Mutations in an antibody Fv designed against an archaeal MazG

The target was MazG nucleotide pyrophosphohydrolase from Archaea, possibly a single domain of it.

Target sequence: MNDQQAAVADFVETYDLETPPEFRLLDLVSEVGELAKDANTSTEYGTEPEELALASDEIGDVLFATLALADSLDIDAEAALEEALEKYERRMDADETPGSAE

Starting Fv, with each chain numbered sequentially: VH: EVQLQQSGAELVKPGASVKLSCTASGFSISKKAIHWVKQRPEQGLEWIGRISVKLGKIKYDPKFQGKATITADTSSNAAYLQLSSLTSEDTAVYFCARQDYGLNYWGQGTLVTVSS VL: DIVLTQSPASLAVSLGQRATISCRASESLVVLKETLLHWYQQKPGQPPKLLIYRVSNLHSGIPTRFSGSGSRTDFTLTINPVEADDVATYYCQQSASPILAFGGGTKLEIK

In silico complex, binder last:
């Protein structure tokens, strides 16, 4: 468990904020929705795309929700990210090496 | 089924130390925090502290700092409370409890009697 | 330190009537979007038993005649209707601080 996930788990345990994974997922969706709402508001719903303004604490909320979800599922988020990156690299290598999938 | 089985009653002399055990079944102590709570005869509940094996952390109420030592052993799936320099004020029932949406399961309690 | 003050210290209620137990916190018990006040029942010679977590959520297996309400600093446990099995001491407990605390307890008796 990396330092960031451990900090989130510590906060959750310290304040007795344990939550079922399905509701952690809903929290994550809600935080991403808030981020999208702020993107729409700051850009006047797409008419001022260069005016995009997002706060770092809103990114932090999404990160908190992601790590809390991972923790509730007993998933190591760092290892999960590494696995995804390895998967992406394998797809790139397969595309660059014609015939290797024979 | 979740259970917390505590060690038997203790009769000890002032100035001694005692170590109480709390053995979990139906869950792993590496997954849920274990709390210790003191109850003197005819008195209310006092929180002593908690241990998180998952996070490698222990927290005490300042009133019990130096009096209480909380430890755990994952191989025996047990938490322990050691009380040092015992006085008559330490005569109480000591409970362990699991945190999972509140303190949702409690051990049966261990009576510690400190007498000369 | 968050102090919890329960009232009354004891009450006697007739079978079938309503019992109301108050718990007041010295500081807000809100952390993020949760209010971290819990209720326990303790019968003589037994460990405490969780009744309600986070103000109003009944723990599994607890009868619906137990209910909790309140906000921020003022909380109520209601038992309606009171049954003979409810003779016990009731405790509130906060987890809104890294240092947990229990209220002083309220003893319920049948009159």
């Amino acid at each position: 468990m990396n330092d960031q996930q451990a900090a989130v788990a510590d906060f959750v345990e310290t304040y007795d904020l344990e939550t079922p994974p399905e509701f952690r997922l809903l929290d994550l969706v809600s935080e991403v929705g808030e981020l999208a709402k702020d993107a729409n508001t700051s850009t006047e719903y797409g008419t001022e795309p260069e005016e995009l303004a997002l706060a770092s604490d809103e990114i932090g909320d999404v990160l908190f929700a992601t790590l809390a979800l991972a923790d509730s599922l007993d998933i190591d988020a760092e290892a999960a990210l590494e696995e995804a990156l390895e998967k992406y690299e394998r797809r790139m290598d397969a595309d660059e090496t014609p015939g290797s999938a024979e | 089924e979740v259970q917390l089985q505590q060690s038997g009653a203790e009769l000890v002399k002032p100035g001694a130390s005692v170590k109480l055990s709390c053995t979990a079944s139906g869950f792993s102590i590496s997954k849920k925090a274990i709390h210790w709570v003191k109850q003197r005869p005819e008195q209310g509940l006092e929180w002593i502290g908690r241990i998180s094996v998952k996070l490698g952390k222990i927290k005490y109420d300042p009133k019990f700092q130096g009096k209480a030592t909380i430890t755990a052993d994952t191989s025996s799936n047990a938490a322990y409370l050691q009380l040092s320099s015992l006085t008559s004020e330490d005569t109480a029932v000591y409970f362990c409890a699991r945190q999972d949406y509140g303190l949702n399961y409690w051990g049966q309690g261990t009576l510690v009697t400190v007498s000369s | 330190d968050i102090v919890l003050t329960q009232s009354p210290a004891s009450l006697a209620v007739s079978l079938g009537q309503r019992a109301t137990i108050s718990c007041r916190a010295s500081e807000s018990l809100v952390v993020l979007k949760e209010t971290l006040l819990h209720w326990y029942q303790q019968k003589p010679g037994q460990p405490p038993k969780l009744l309600i977590y986070r103000v109003s959520n009944l723990h599994s297996g607890i009868p619906t005649r137990f209910s909790g309400s309140g906000s921020r600093t003022d909380f109520t446990l209601t038992i309606n209707p009171v049954e003979a099995d409810d003779v016990a001491t009731y405790y509130c407990q906060q987890s809104a601080s890294p240092i947990l605390a229990f209220g002083g307890g309220t003893k319920l008796e049948i009159k």

Nothing was measured experimentally: all structures were modelled, and each effect was judged from a computed rating of the interface.

The first variant, heavy K57V/Y101F with light L32M, scored level with the starting design, which remained the reference. In CDR-H2, heavy V57 gave up lysine's salt bridge to target D10, while heavy R50 gained bonds to target E13 and T14, perhaps compensating. Heavy F101 still lay against target E18, T19 and P20, and light M32 against target F11 and F64.

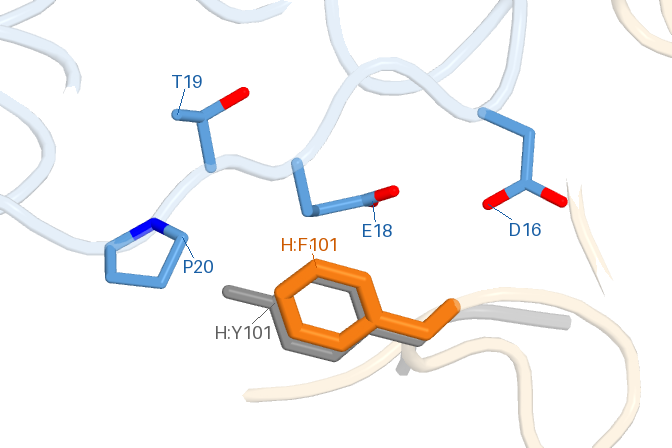
Heavy Y101F beside target D16, E18, T19 and P20, with the old side chain gray, the new one orange and target residues blue. Each close-up shows one of several predicted models, with close polar atoms joined by dashes; some don't hold up in repeat predictions, and the text doesn't count them.

Heavy R50Y/G102S was predicted to weaken binding and was dropped. Heavy Y50 rested on target E13, where arginine had only grazed T14, and heavy S102 in CDR-H3 kept the backbone hydrogen bond to target D16. Other polar contacts appeared, so the contacts did not explain the decline.

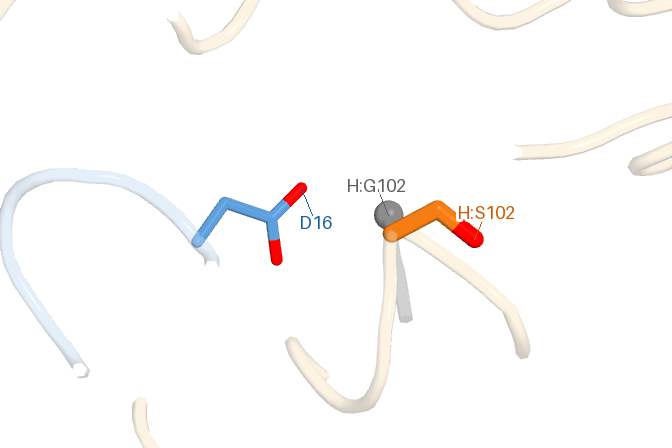
Heavy G102S with target D16.

Heavy S52K/K57Y with light K33R scored far below the reference. No reliable complex emerged, leaving the new contacts unknown. Heavy S52 had hydrogen-bonded to target E13 and heavy K57 had paired with D10, whereas light K33 only brushed target D27. Larger side chains may have crowded CDR-H2 against the target helix.

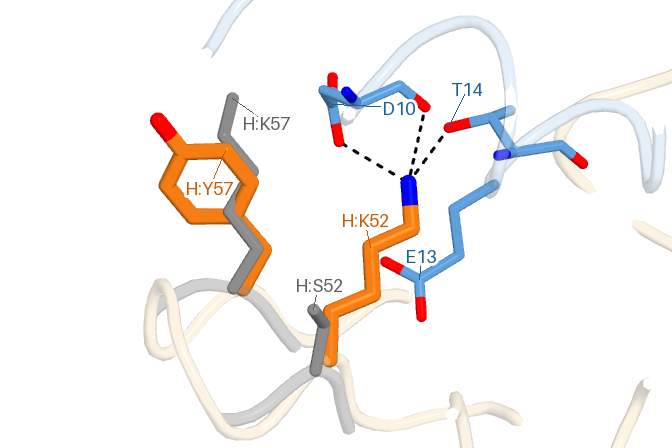
Heavy S52K/K57Y with target D10, E13 and T14.

Light L36T/A96G was predicted to bind better and became the reference. In CDR-L1, the shorter light T36 withdrew from target Y15 and L17, and light L32 gained contact with L17. Light position 96 in CDR-L3 stayed at the fringe of target Y15. Removing bulk may have let these loops settle more comfortably.

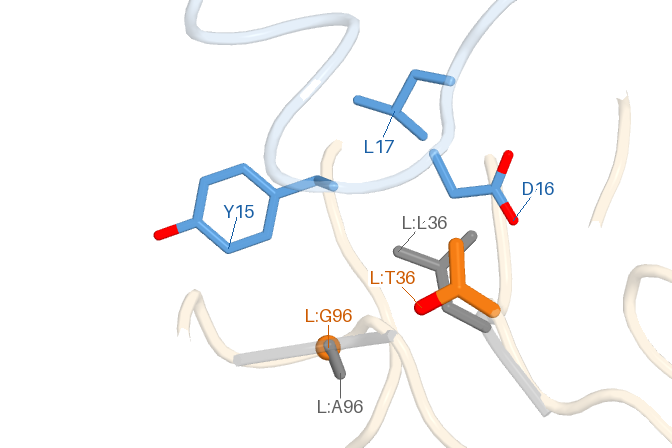
Light L36T/A96G with target Y15, D16 and L17.

Heavy K54R with light S95Q scored above the reference and replaced it. Heavy R54 preserved the salt bridge to target D71. Light S95 had scarcely reached the target, but the longer glutamine hydrogen-bonded to the backbone of target E13 and T14 and lay against Y15 and D16. Its amide suited the end of a helix, where carbonyls often lack partners, although neither mutation was tried alone.

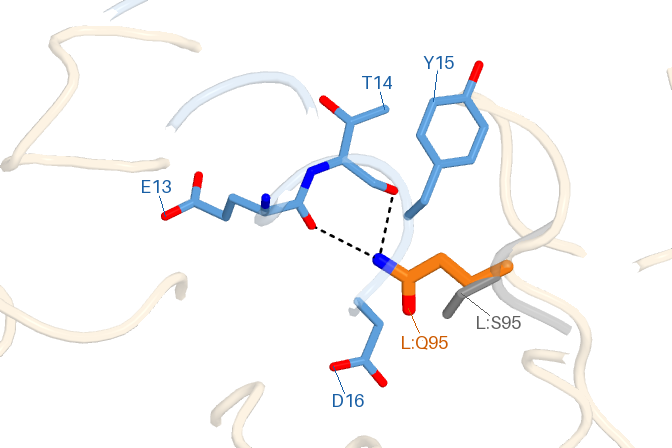
Light S95Q with target E13, T14, Y15 and D16.

Light H38K/G96Y was predicted to bind much worse. Light K38 turned histidine's hydrogen bond to target D16 into a salt bridge, while light Y96 remained marginal to Y15. Light R54 lost its bond to the target D16 backbone, and light P98 lost contact with Y15. The added bulk may have disturbed the fit despite the complementary charge.

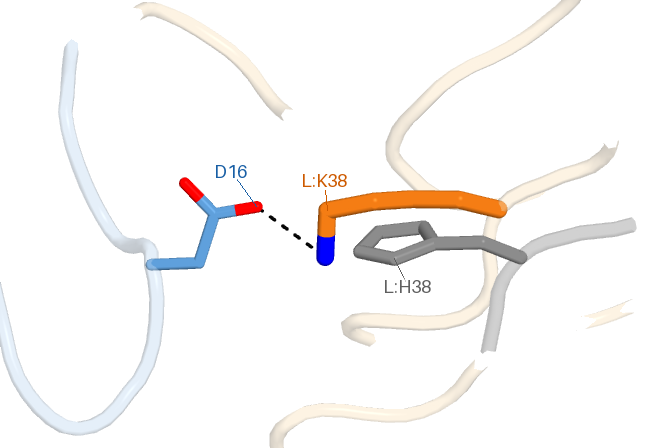
Light H38K with target D16.

Heavy G102K with light R54K also fell far below the reference. In CDR-L2, light R54 had hydrogen-bonded to the backbone of target D16 and E18 and leaned on L17, contacts that lysine failed to maintain. Heavy K102 kept its backbone bond, but heavy Q99 no longer rested on target D16. Positive charge apparently could not substitute for arginine's branched hydrogen-bonding group, though the heavy mutation may have contributed.

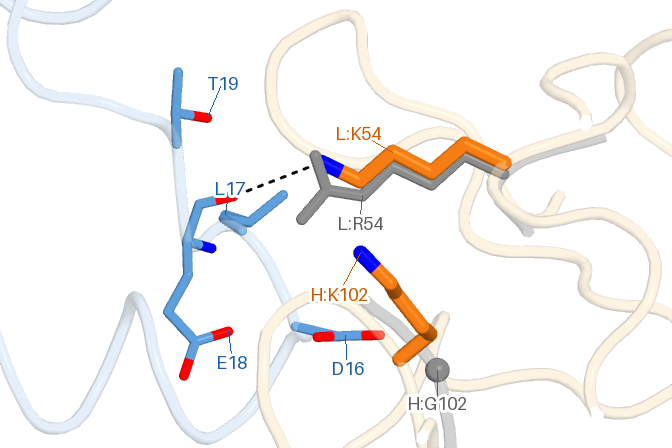
Light R54K and heavy G102K with target D16, L17, E18 and T19.

For heavy L55M/G102R with light Q95R, the prediction was weaker binding. Light R95 kept glutamine's backbone contacts and added a salt bridge to target D16, but heavy R102 lost the bond to that residue. Heavy M55 covered target A9 and D10, where leucine had also reached M1 and E13. These losses plausibly outweighed the new ion pair.

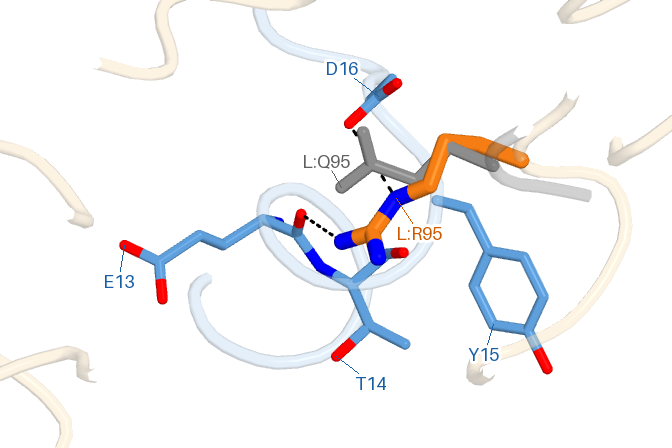
Light Q95R with target E13, T14, Y15 and D16.

Heavy K57F/G102E was predicted to weaken binding sharply. Heavy F57 lay against target D10, as lysine had. Heavy E102 lost the backbone hydrogen bond and placed a negative charge near target D16, making repulsion a likely cause. Salt bridges from heavy R50 to target D10 and E13 did not rescue the variant.

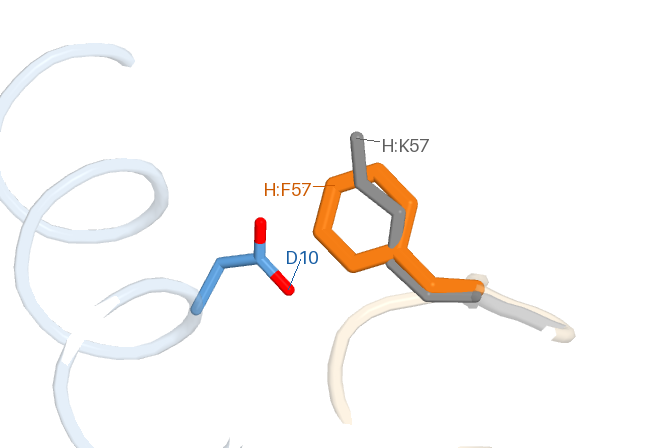
Heavy K57F with target D10.

Heavy Y101F with light V31Y/S97D scored below the reference. Heavy F101 retained target E18 and reached P20. Light Y31 kept target Y15 and L17 but lost F11, suggesting that compact valine fitted this hydrophobic patch better. Light D97, like serine, only skimmed target T14 and Y15, and brought another negative charge toward an acidic surface.

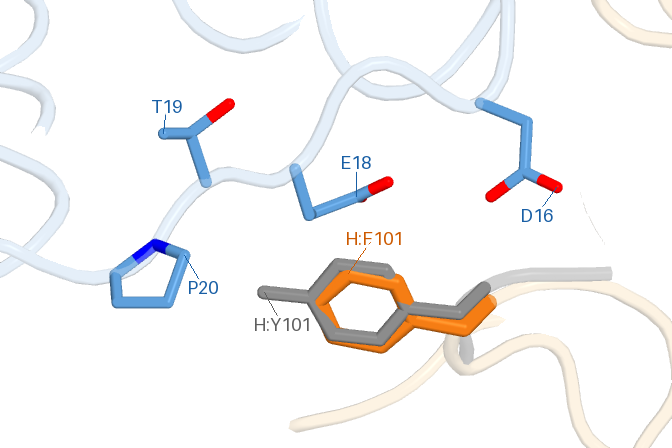
Heavy Y101F with target D16, E18, T19 and P20.

Heavy L55Y/G102L scored far below the reference and gave no trustworthy binding arrangement. Heavy L55 had nestled among target M1, A9, D10 and E13, and heavy G102 had approached D16 through its backbone. Either site may have lacked room for the larger residue.

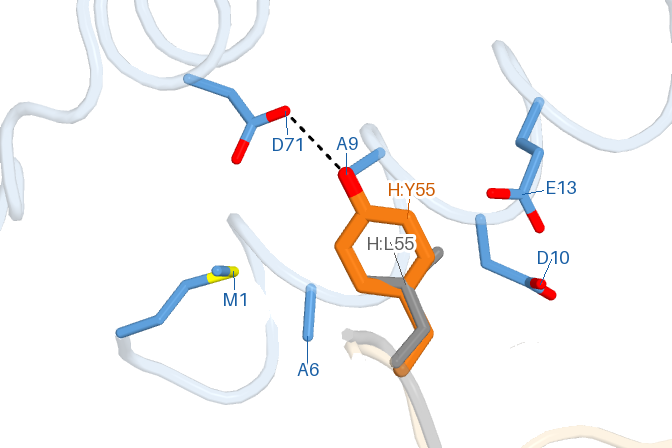
Heavy L55Y with target M1, A6, A9, D10, E13 and D71.

Heavy A33V/V53L/D100S was predicted to strengthen binding and was adopted as the reference. Heavy V33 in CDR-H1 stayed against target E13, and heavy position 53 made no lasting contact before or after. Heavy S100 hydrogen-bonded to target E18, whereas aspartate had no stable partner. Salt bridges also formed from heavy K32 to target E18 and from heavy R54 to E13. Removing a negative charge near E18 probably helped, although it was not tested separately.

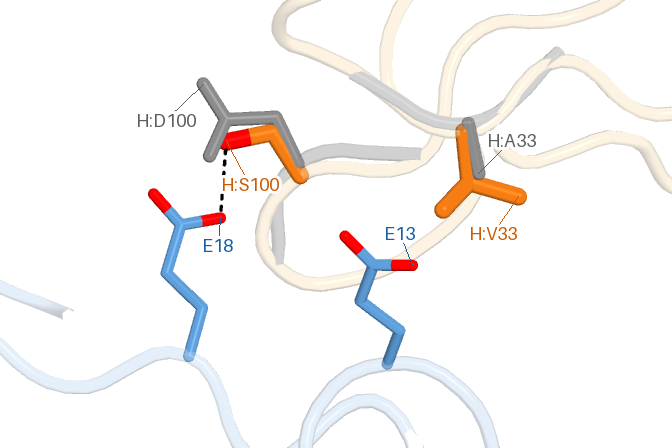
Heavy A33V/D100S with target E13 and E18.

Heavy K57F/Y101W with light R54Y was predicted to bind worse. Heavy F57 stayed on target D10, and heavy W101 gained hydrogen bonds to D16 and E18. Light Y54, however, kept only the bond to the target D16 backbone, losing E18 and L17. Bonds from heavy S100 to target E18 and light Q95 to E13 also disappeared, suggesting that the aromatic residues disrupted more than they added.

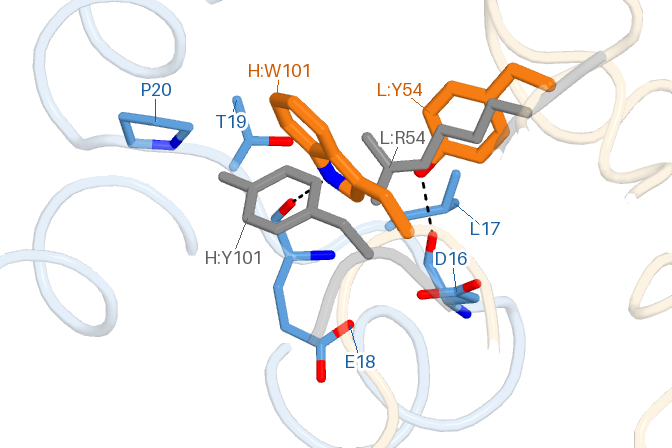
Heavy Y101W and light R54Y with target D16, L17, E18, T19 and P20.

Heavy K57R/Y101F left predicted binding essentially unchanged, and the reference was kept. Heavy R57 added a salt bridge to target D10, and heavy F101 lay on E18 as tyrosine had. Neither that ion pair nor the tyrosine hydroxyl appeared important.

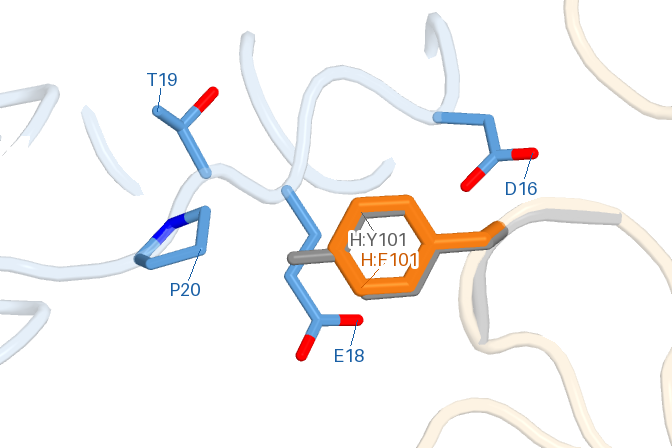
Heavy Y101F with target D16, E18, T19 and P20.

With heavy S100G/G102L, predicted binding weakened greatly. Glycine removed the hydroxyl that had bonded to target E18, and heavy L102 lost the backbone bond to D16. The links from heavy K32 to target E18 and light H38 to D16 also vanished, so the hold on both acidic loop residues seemed to loosen.

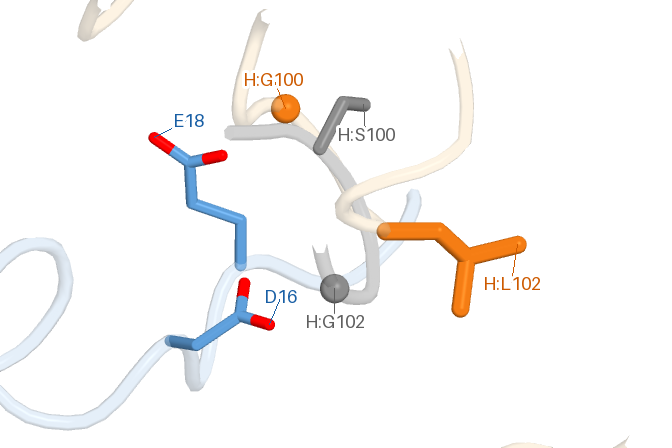
Heavy S100G/G102L with target D16 and E18.

Heavy S52L/S100N with light V31M scored below the reference. Heavy L52 touched target E13 but could not hydrogen-bond to it, and heavy R54 and L55 lost their contacts there. Heavy N100 hardly reached target E18, while light M31 preserved contact with F11 and Y15. The loss of two small hydroxyl donors offered a likely explanation.

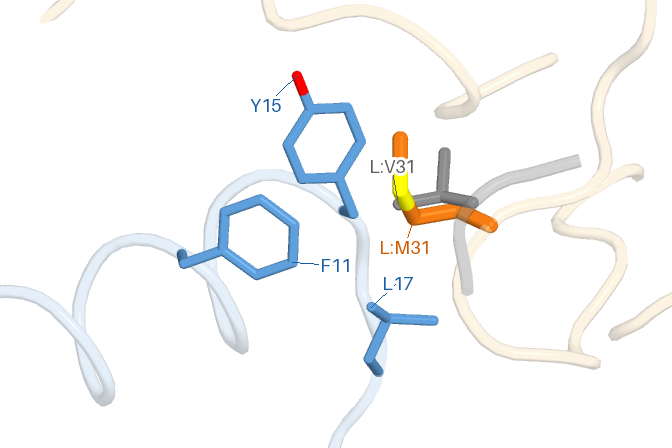
Light V31M with target F11, Y15 and L17.

The best design carried heavy A33V/V53L/K54R/D100S and light L36T/S95Q/A96G. Its interface was modelled with confidence, and it was predicted to bind far better than the starting Fv.

Final sequence: VH: EVQLQQSGAELVKPGASVKLSCTASGFSISKKVIHWVKQRPEQGLEWIGRISLRLGKIKYDPKFQGKATITADTSSNAAYLQLSSLTSEDTAVYFCARQSYGLNYWGQGTLVTVSS VL: DIVLTQSPASLAVSLGQRATISCRASESLVVLKETTLHWYQQKPGQPPKLLIYRVSNLHSGIPTRFSGSGSRTDFTLTINPVEADDVATYYCQQQGSPILAFGGGTKLEIK

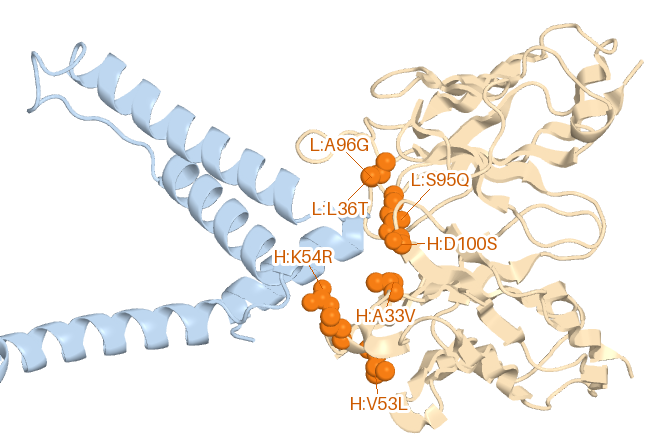
The final complex, with the target pale blue, the Fv pale orange and side chains that differ from the start as orange spheres.

Overall, the predictions favored precisely placed hydrogen-bond donors around target E13 to E18. These were serine at heavy 52 and 100 for the two glutamates, histidine at light 38 and the backbone of heavy G102 for D16, and glutamine at light 95 and arginine at light 54 for the target backbone. Basic heavy K32 and R54 complemented target E18, E13 and D71. Aliphatic residues suited heavy 55, against the target helix, and light 31 and 32, against target F11, Y15 and F64. Small residues were favored at light 36 and 96, while heavy 57 and 101 tolerated some variation.

The predictions argued against acidic residues near target D16 or E18, bulky replacements at heavy 52 and 55, and trading established hydrogen bonds for extra salt bridges. Every variant that replaced heavy G102 or light R54 scored lower, although each carried other mutations, so the predictions favored retaining both.